Researcher: The target is a HIT family protein from a Candidatus Woesearchaeota archaeon, with this sequence: MKENECLFCRLISDRTIILKQSKSFYTIYDISPVNLGHCLIIAKRHVISFFDLSDEESLDLFHLIKELKKSLDDQFSPNGYNIGVNEGKSAGRTVEHLILHLIPRYNGDVINPAGGIRNILKYKG

The starting minibinder is: QRSFEDEFAYLFGLFKAILMIQEMLAEYIRRFRAGDDIEEVMRRVRADFQRMAAENNIDDEDFEEVAEKIMEQLRRILEARQ

Predicted starting complex, target first:
């Protein structure tokens, strides 16, 4: 997919929606949030796979996530976070552009939160 | 024909709308921390959603359902902090 035809390459062109950014990433709120404060962390380069990030990009990403968490702590006071990426179609990727999710969690947002990320699979015996 | 620019404009509008909503909710959480009563906060949030619907001529049941889910989640957050 060409960069000039990718919506996520273009979203940074108008900074009015951007929460925070770094050298290699920008952040926005998810338009379909699962909890208050649900953010997307989006690569500025048209890269699809999390595993194609350079070492510099990876370190930059880690620092931005920490800055974003501090801001969300201040604004929403969540009790915890899930962070993840849908790497590949079998993991639910729907967009050919690298997007990470930072999802604030609040006590009582589900009945039993134990297991966390494991709950993306419902049938495990 | 629907162009990439038309799709971009639509999507960008959605991101602007969610930014406004999330900032409104963050503001009310801050007011609660500053001492506002939880029932007063919830009343103001409901009024803001009602105003947003009126100003945009929205009588869509889906909007009301989404607004109520958001308000319930906000109440849970505020009650957990009391």

Modeller: All structures and binding outcomes here are computed predictions, not laboratory measurements.

Researcher: The first step changes the binder's phenylalanine 4 to tryptophan and leucine 25 to glutamate, both in helix 1. Phe4 lies against target Glu5, Cys6, Leu7 and Arg10, and Leu25 against target Leu36. What happens?

Modeller: The design ranks far worse, so the start remains the working design. The binder can no longer be placed reliably on the target. A charge beside a leucine could be costly, as could the larger ring, but their effects cannot be separated.

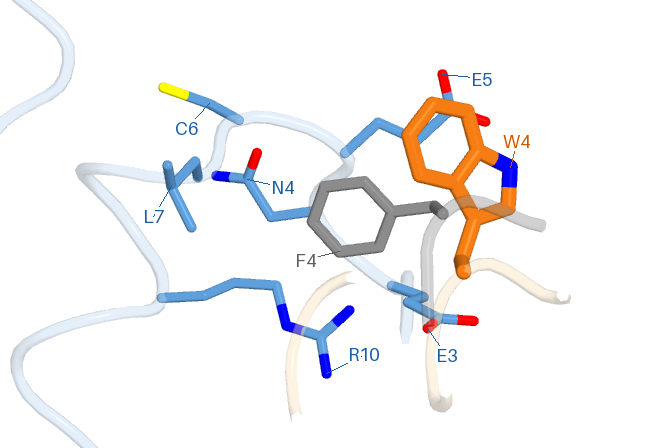
Binder phenylalanine 4 (old side chain, gray) to tryptophan (new, orange), with target residues including Glu5, Cys6, Leu7 and Arg10 in blue. Each close-up shows one of several predicted models, with close polar atoms joined by dashes; the text counts only contacts that most of the models share.

Researcher: What about phenylalanine 15 to leucine? This helix 1 ring sits among target Leu11, Ile17, Ile28 and Ile31.

Modeller: Predicted binding is reduced, and Phe15 stays. Leucine reaches the same residues, but probably fills this hydrophobic pocket less completely.

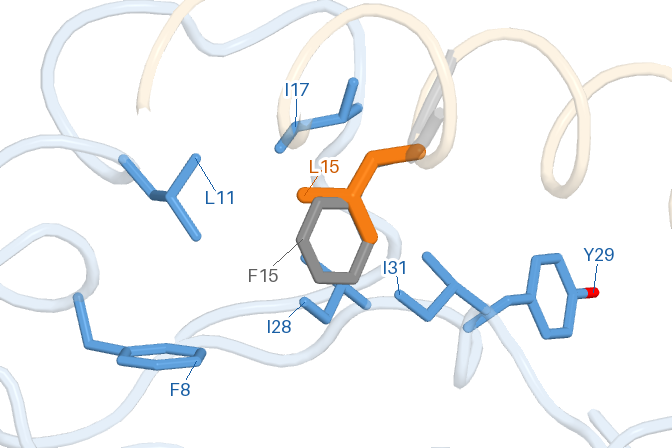
Phenylalanine 15 to leucine, among target Leu11, Ile17, Ile28 and Ile31.

Researcher: Next door, binder Lys16 touches target Ile17. How does lysine 16 to leucine fare?

Modeller: It ranks far worse and is dropped. No trustworthy arrangement of the complex emerges, so there are no contacts to explain the loss.

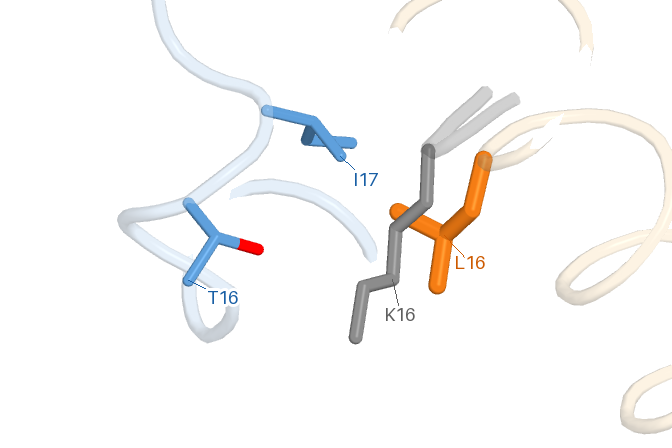
Lysine 16 to leucine, beside target Thr16 and Ile17.

Researcher: Binder Glu5, early in helix 1, forms a salt bridge with target Arg10. What does glutamate 5 to aspartate do?

Modeller: Predicted affinity is lower, so glutamate remains. The shorter aspartate still pairs with Arg10, leaving the cause unclear.

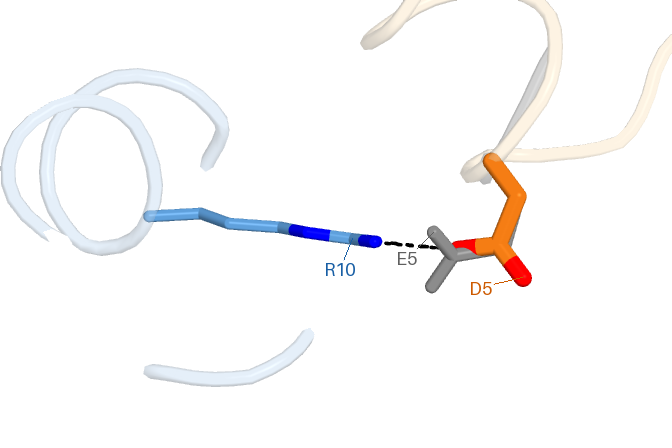
Glutamate 5 to aspartate, with target Arg10.

Researcher: And phenylalanine 12 to leucine, where helix 1 meets target Asp14 and Ile17?

Modeller: Predicted binding is improved, and Leu12 enters the working design. It keeps both neighbours, while binder Lys16 gains a salt bridge to target Asp14. The smaller side chain may give that pair room to form.

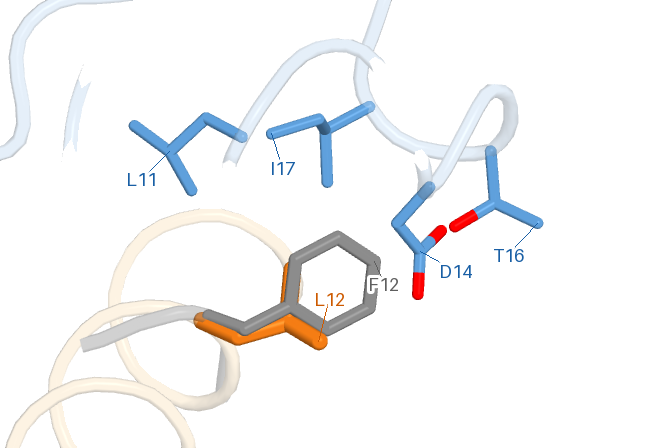
Phenylalanine 12 to leucine, near target Asp14 and Ile17.

Researcher: Binder Glu7, in the same helix, rests against target Leu7. What comes of glutamate 7 to tyrosine?

Modeller: The ranking is essentially unchanged, and the mutation is not kept. Tyrosine finds no lasting partner on the target, suggesting that this position contributes little.

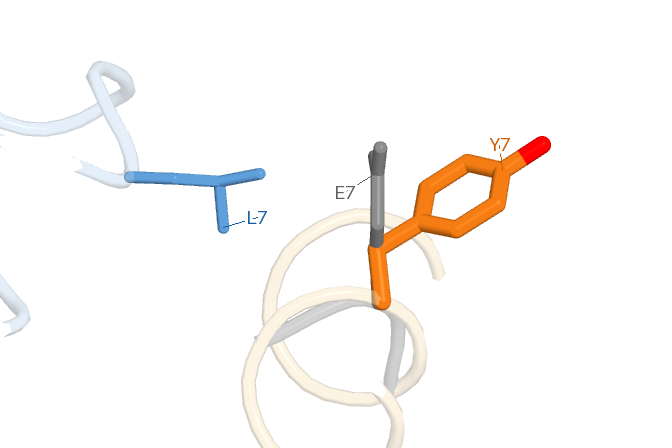
Binder glutamate 7 to tyrosine, beside target Leu7.

Researcher: This step pairs phenylalanine 15 to tryptophan with lysine 16 to phenylalanine. Phe15 occupies the pocket of target Leu11, Ile17, Ile28 and Ile31, and Lys16 has its bridge to target Asp14. What is the result?

Modeller: The pair ranks better, and both are carried forward. Trp15 keeps the pocket contacts, adds target Leu7 and Phe8, and hydrogen bonds to the backbone of target Tyr29. Phe16 gives up the bridge and only grazes target Thr16 and Ile17. In helix 3, binder Val66 and Ile70 now reach target Pro33 and Leu36 respectively, though some contacts elsewhere go, including binder Arg33's hydrogen bond to target Ser77. Tryptophan's larger ring and NH donor are a plausible cause, but this step does not isolate them.

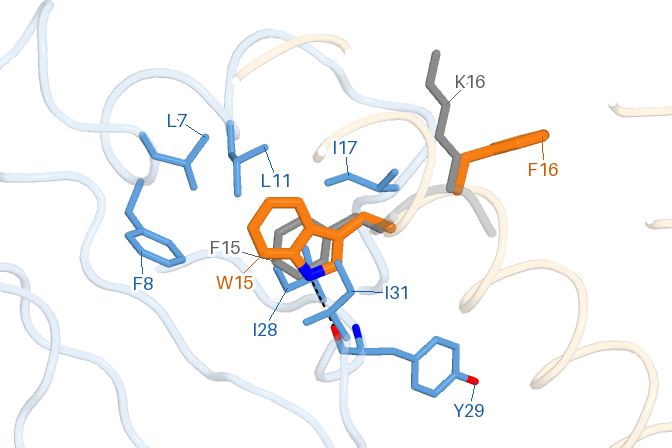
Phenylalanine 15 to tryptophan and lysine 16 to phenylalanine, with target Leu7, Phe8, Leu11, Ile17, Ile28, Tyr29 and Ile31.

Researcher: Binder Leu14, just before that tryptophan, leans on target Ile31. How about leucine 14 to threonine?

Modeller: Predicted affinity is much lower, so Leu14 is retained. Threonine still touches Ile31, but it is shorter and partly polar, so it probably covers that hydrophobic side chain poorly. It also suits a helix less well.

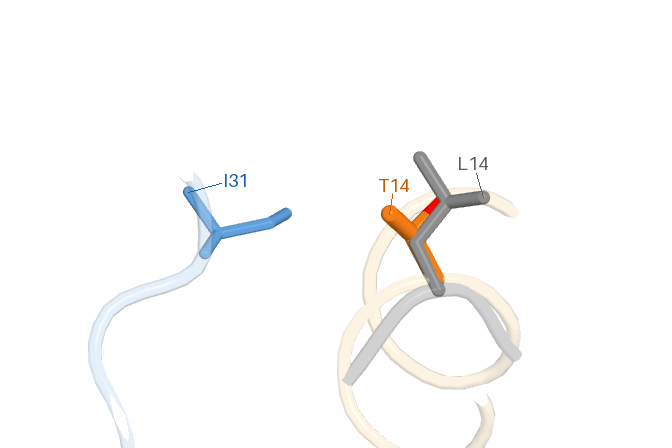
Leucine 14 to threonine, next to target Ile31.

Researcher: Back at binder Phe4, which covers target Glu5, Cys6, Leu7 and Arg10, what does phenylalanine 4 to tyrosine give?

Modeller: A design that ranks worse and is set aside. Tyrosine holds on to target Glu5 and Arg10 but loses Cys6 and Leu7, and binder Ile77 parts from target Leu36. The hydroxyl may pull the ring away from the nonpolar part of the patch.

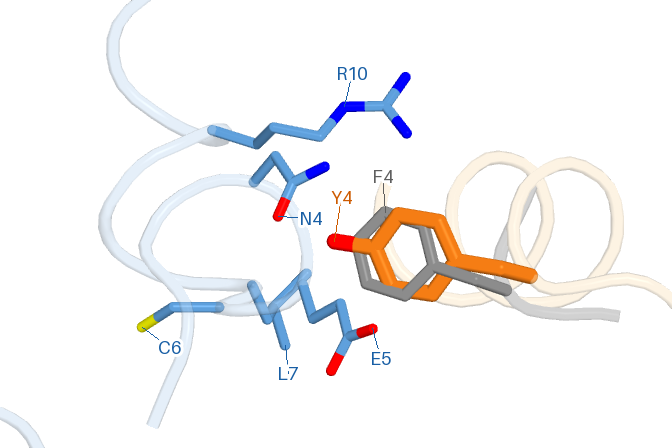
Phenylalanine 4 to tyrosine, by target Glu5, Cys6, Leu7 and Arg10.

Researcher: Now leucine 11 to alanine in helix 1 comes with isoleucine 70 to tryptophan in helix 3. The old residues touch target Leu7 and Leu36 respectively. How does that compare?

Modeller: Predicted binding is sharply reduced, and neither is adopted. Ala11 still meets target Leu7, while Trp70 spans target Pro33 and Leu36, and binder Val66 loses Pro33. Alanine may bury too little surface, tryptophan may crowd the target loop, or both.

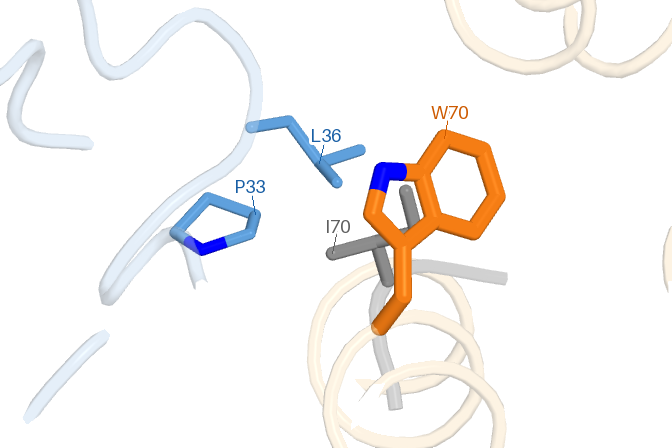
Isoleucine 70 to tryptophan, against target Pro33 and Leu36.

Researcher: What if leucine 12 to phenylalanine, a reversal, accompanies leucine 19 to lysine? In helix 1, Leu12 contacts target Asp14 and Ile17, and Leu19 contacts target Tyr29.

Modeller: Predicted affinity is about level, so the working design keeps both leucines. Phe12 has the same partners, and Lys19 stretches along target Thr16, Ile17, Leu19 and Tyr29. Since leucine was preferred at 12 earlier, lysine might be offsetting a loss, though the surroundings have since changed.

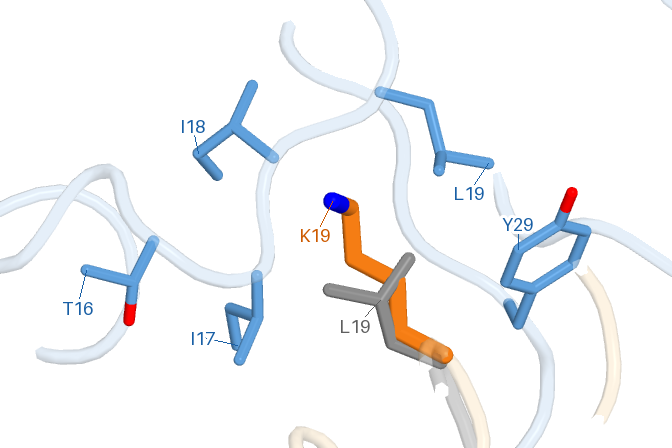
Binder leucine 19 to lysine, alongside target Thr16, Ile17, Leu19 and Tyr29.

Researcher: In helix 3, Gln73 hydrogen bonds to target Asn35 and the backbone of Val34 and Leu36, and Arg81 to the backbone of target Phe76. What follows from glutamine 73 to isoleucine with arginine 81 to glutamine?

Modeller: That combination ranks worse and is discarded. Ile73 lies against the same loop without the hydrogen bonds, and Gln81 merely brushes target Asn79 and Tyr106. Binder Leu25, Val66 and Ile70 also lose their loop contacts. Exposed backbone probably favors polar partners that can reach it, though either mutation could be responsible.

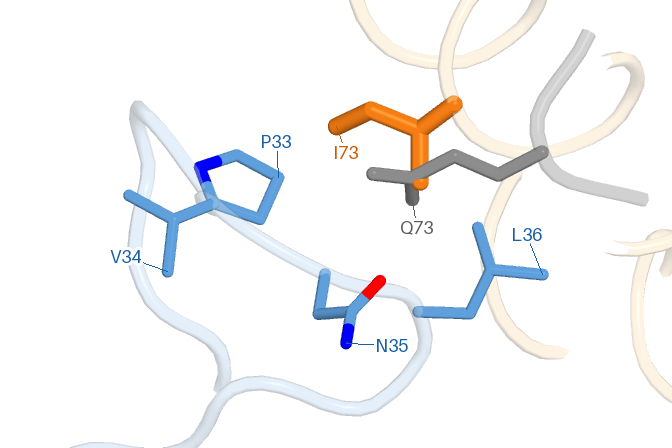
Glutamine 73 to isoleucine, along target Pro33, Val34, Asn35 and Leu36.

Researcher: Late in helix 1, Ala26 sits against target Gln75 and Phe76, and Ile29 against that same Phe76. How do alanine 26 to serine and isoleucine 29 to phenylalanine do together?

Modeller: They reduce predicted binding, so neither stays. Ser26 keeps its neighbours and Phe29 adds target Tyr106, but binder Ile70 loses target Leu36, and binder Gln73 trades its hydrogen bond to target Asn35 for one to the Pro33 backbone. Extra bulk or polarity may shift how the helices sit.

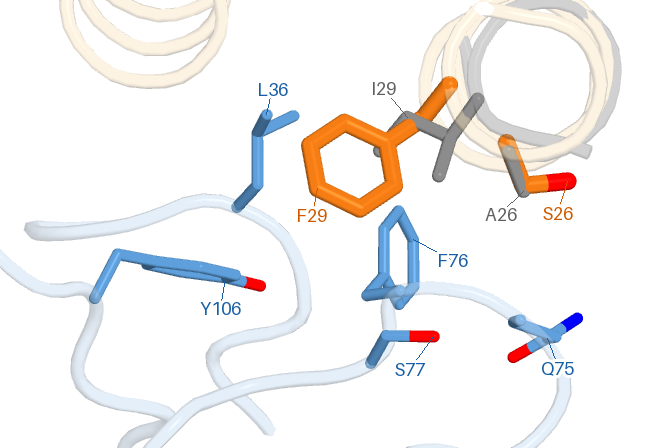
Alanine 26 to serine and isoleucine 29 to phenylalanine, near target Gln75, Phe76 and Tyr106.

Researcher: Then comes glutamate 5 to proline with isoleucine 70 to valine. Binder Glu5 pairs with target Arg10, and Ile70 touches target Leu36. Where does that land?

Modeller: Predicted binding is roughly unchanged, and the working design stands. Pro5 has no stable target contact, Val70 still reaches Leu36, and binder Phe4 and Leu12 shed some contacts. The salt bridge appears dispensable, at least in this pairing.

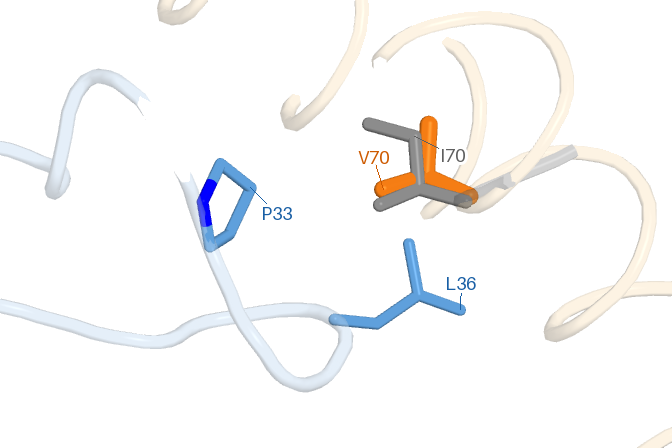
Isoleucine 70 to valine, beside target Pro33 and Leu36.

Researcher: What of tryptophan 15 to tyrosine? Trp15 contacts target Leu7, Phe8, Leu11, Ile17, Ile28 and Ile31, and bonds to the Tyr29 backbone.

Modeller: It ranks far worse, so Trp15 remains. Tyrosine loses target Leu7, Phe8 and the backbone bond, while binder Val66 and Ile70 come off the target loop. Together with the leucine result, this suggests the pocket favors a large ring, ideally with a well-placed donor.

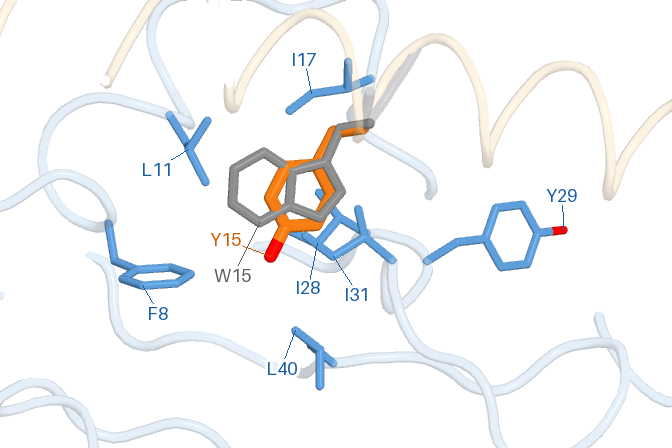
Tryptophan 15 to tyrosine, amid target Phe8, Leu11, Ile17, Ile28, Tyr29 and Ile31.

Researcher: Binder Ile77 in helix 3 touches target Leu36 and Tyr106. What happens with isoleucine 77 to valine?

Modeller: Predicted affinity hardly moves, and isoleucine is kept. Valine retains only Tyr106, so reaching Leu36 from here seems to matter little.

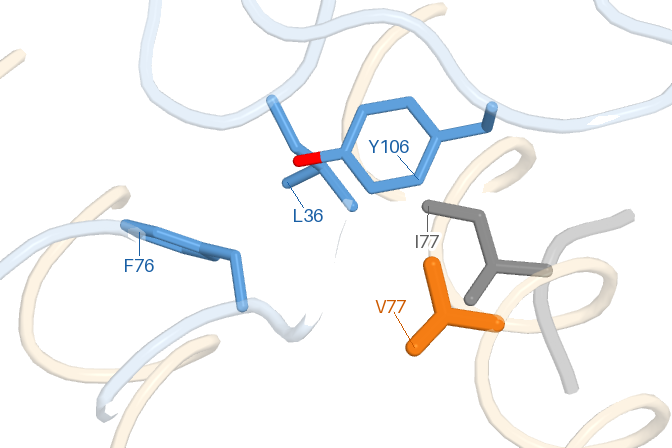
Isoleucine 77 to valine, with target Leu36, Phe76 and Tyr106.

Researcher: And phenylalanine 4 to glutamate, at the ring lying over target Glu5, Cys6, Leu7 and Arg10?

Modeller: Predicted binding is greatly reduced, and Phe4 stays. Glutamate makes no persistent target contact, even with Arg10 on offer. This patch apparently wants nonpolar cover more than an opposing charge.

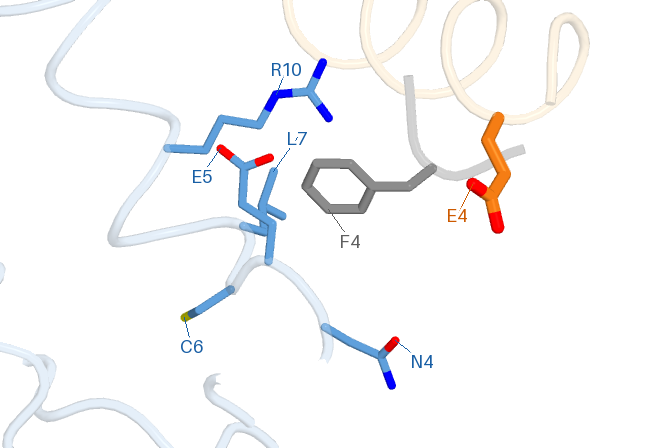
Phenylalanine 4 to glutamate, near target Glu5, Cys6, Leu7 and Arg10.

Researcher: Binder Ile29 rests on target Phe76. How does isoleucine 29 to leucine fare?

Modeller: It ranks better and joins the working design. Leu29 touches the same Phe76, and binder Ile70 loses target Leu36, so the contacts do not explain the gain. Leucine's greater preference for helices might contribute.

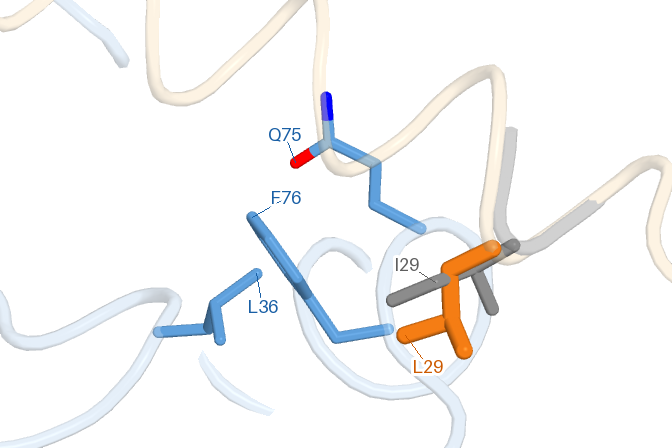
Isoleucine 29 to leucine, by target Leu36, Gln75 and Phe76.

Researcher: Which design is best overall?

Modeller: The one combining phenylalanine 12 to leucine, phenylalanine 15 to tryptophan, lysine 16 to phenylalanine and isoleucine 29 to leucine. It ranks far better than the start, and its interface is predicted with confidence. Its sequence is: QRSFEDEFAYLLGLWFAILMIQEMLAEYLRRFRAGDDIEEVMRRVRADFQRMAAENNIDDEDFEEVAEKIMEQLRRILEARQ

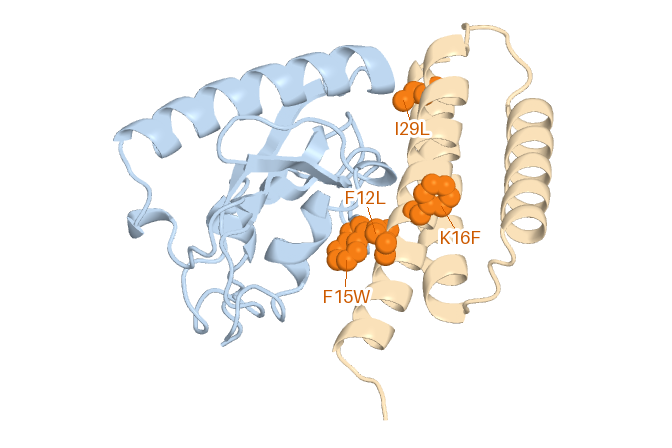
The whole final complex, with the target pale blue, the binder pale orange and side chains that differ from the start as orange spheres.

Researcher: What does this target want from a binder?

Modeller: The predictions favor a largely hydrophobic face on helix 1, centred on tryptophan at 15, which fills the pocket around target Leu11, Ile17, Ile28 and Ile31 and bonds to the Tyr29 backbone. Around it, they favor phenylalanine at 4 over target Cys6 and Leu7, and leucines at 12, 14 and 29 against target Ile17, Ile31 and Phe76 respectively.

On helix 3, they favor hydrogen-bonding side chains, with Gln73 at the target's Asn35 loop and Arg81 at its Phe76 and Ser77 backbone, although those were only changed together. Binder Phe16 likewise has no separate evidence in its favor, and positions 7 and 77 tolerate the mutations tried.

They argue against smaller side chains at binder position 15, polar replacements at 4 or 14, aspartate at 5 and leucine at 16. Paired mutations also cast doubt on glutamate at 25, alanine at 11, serine at 26 and bulky rings at 29 or 70. Touching more of the target does not by itself raise predicted affinity, so match each side chain's shape and polarity to the patch it faces.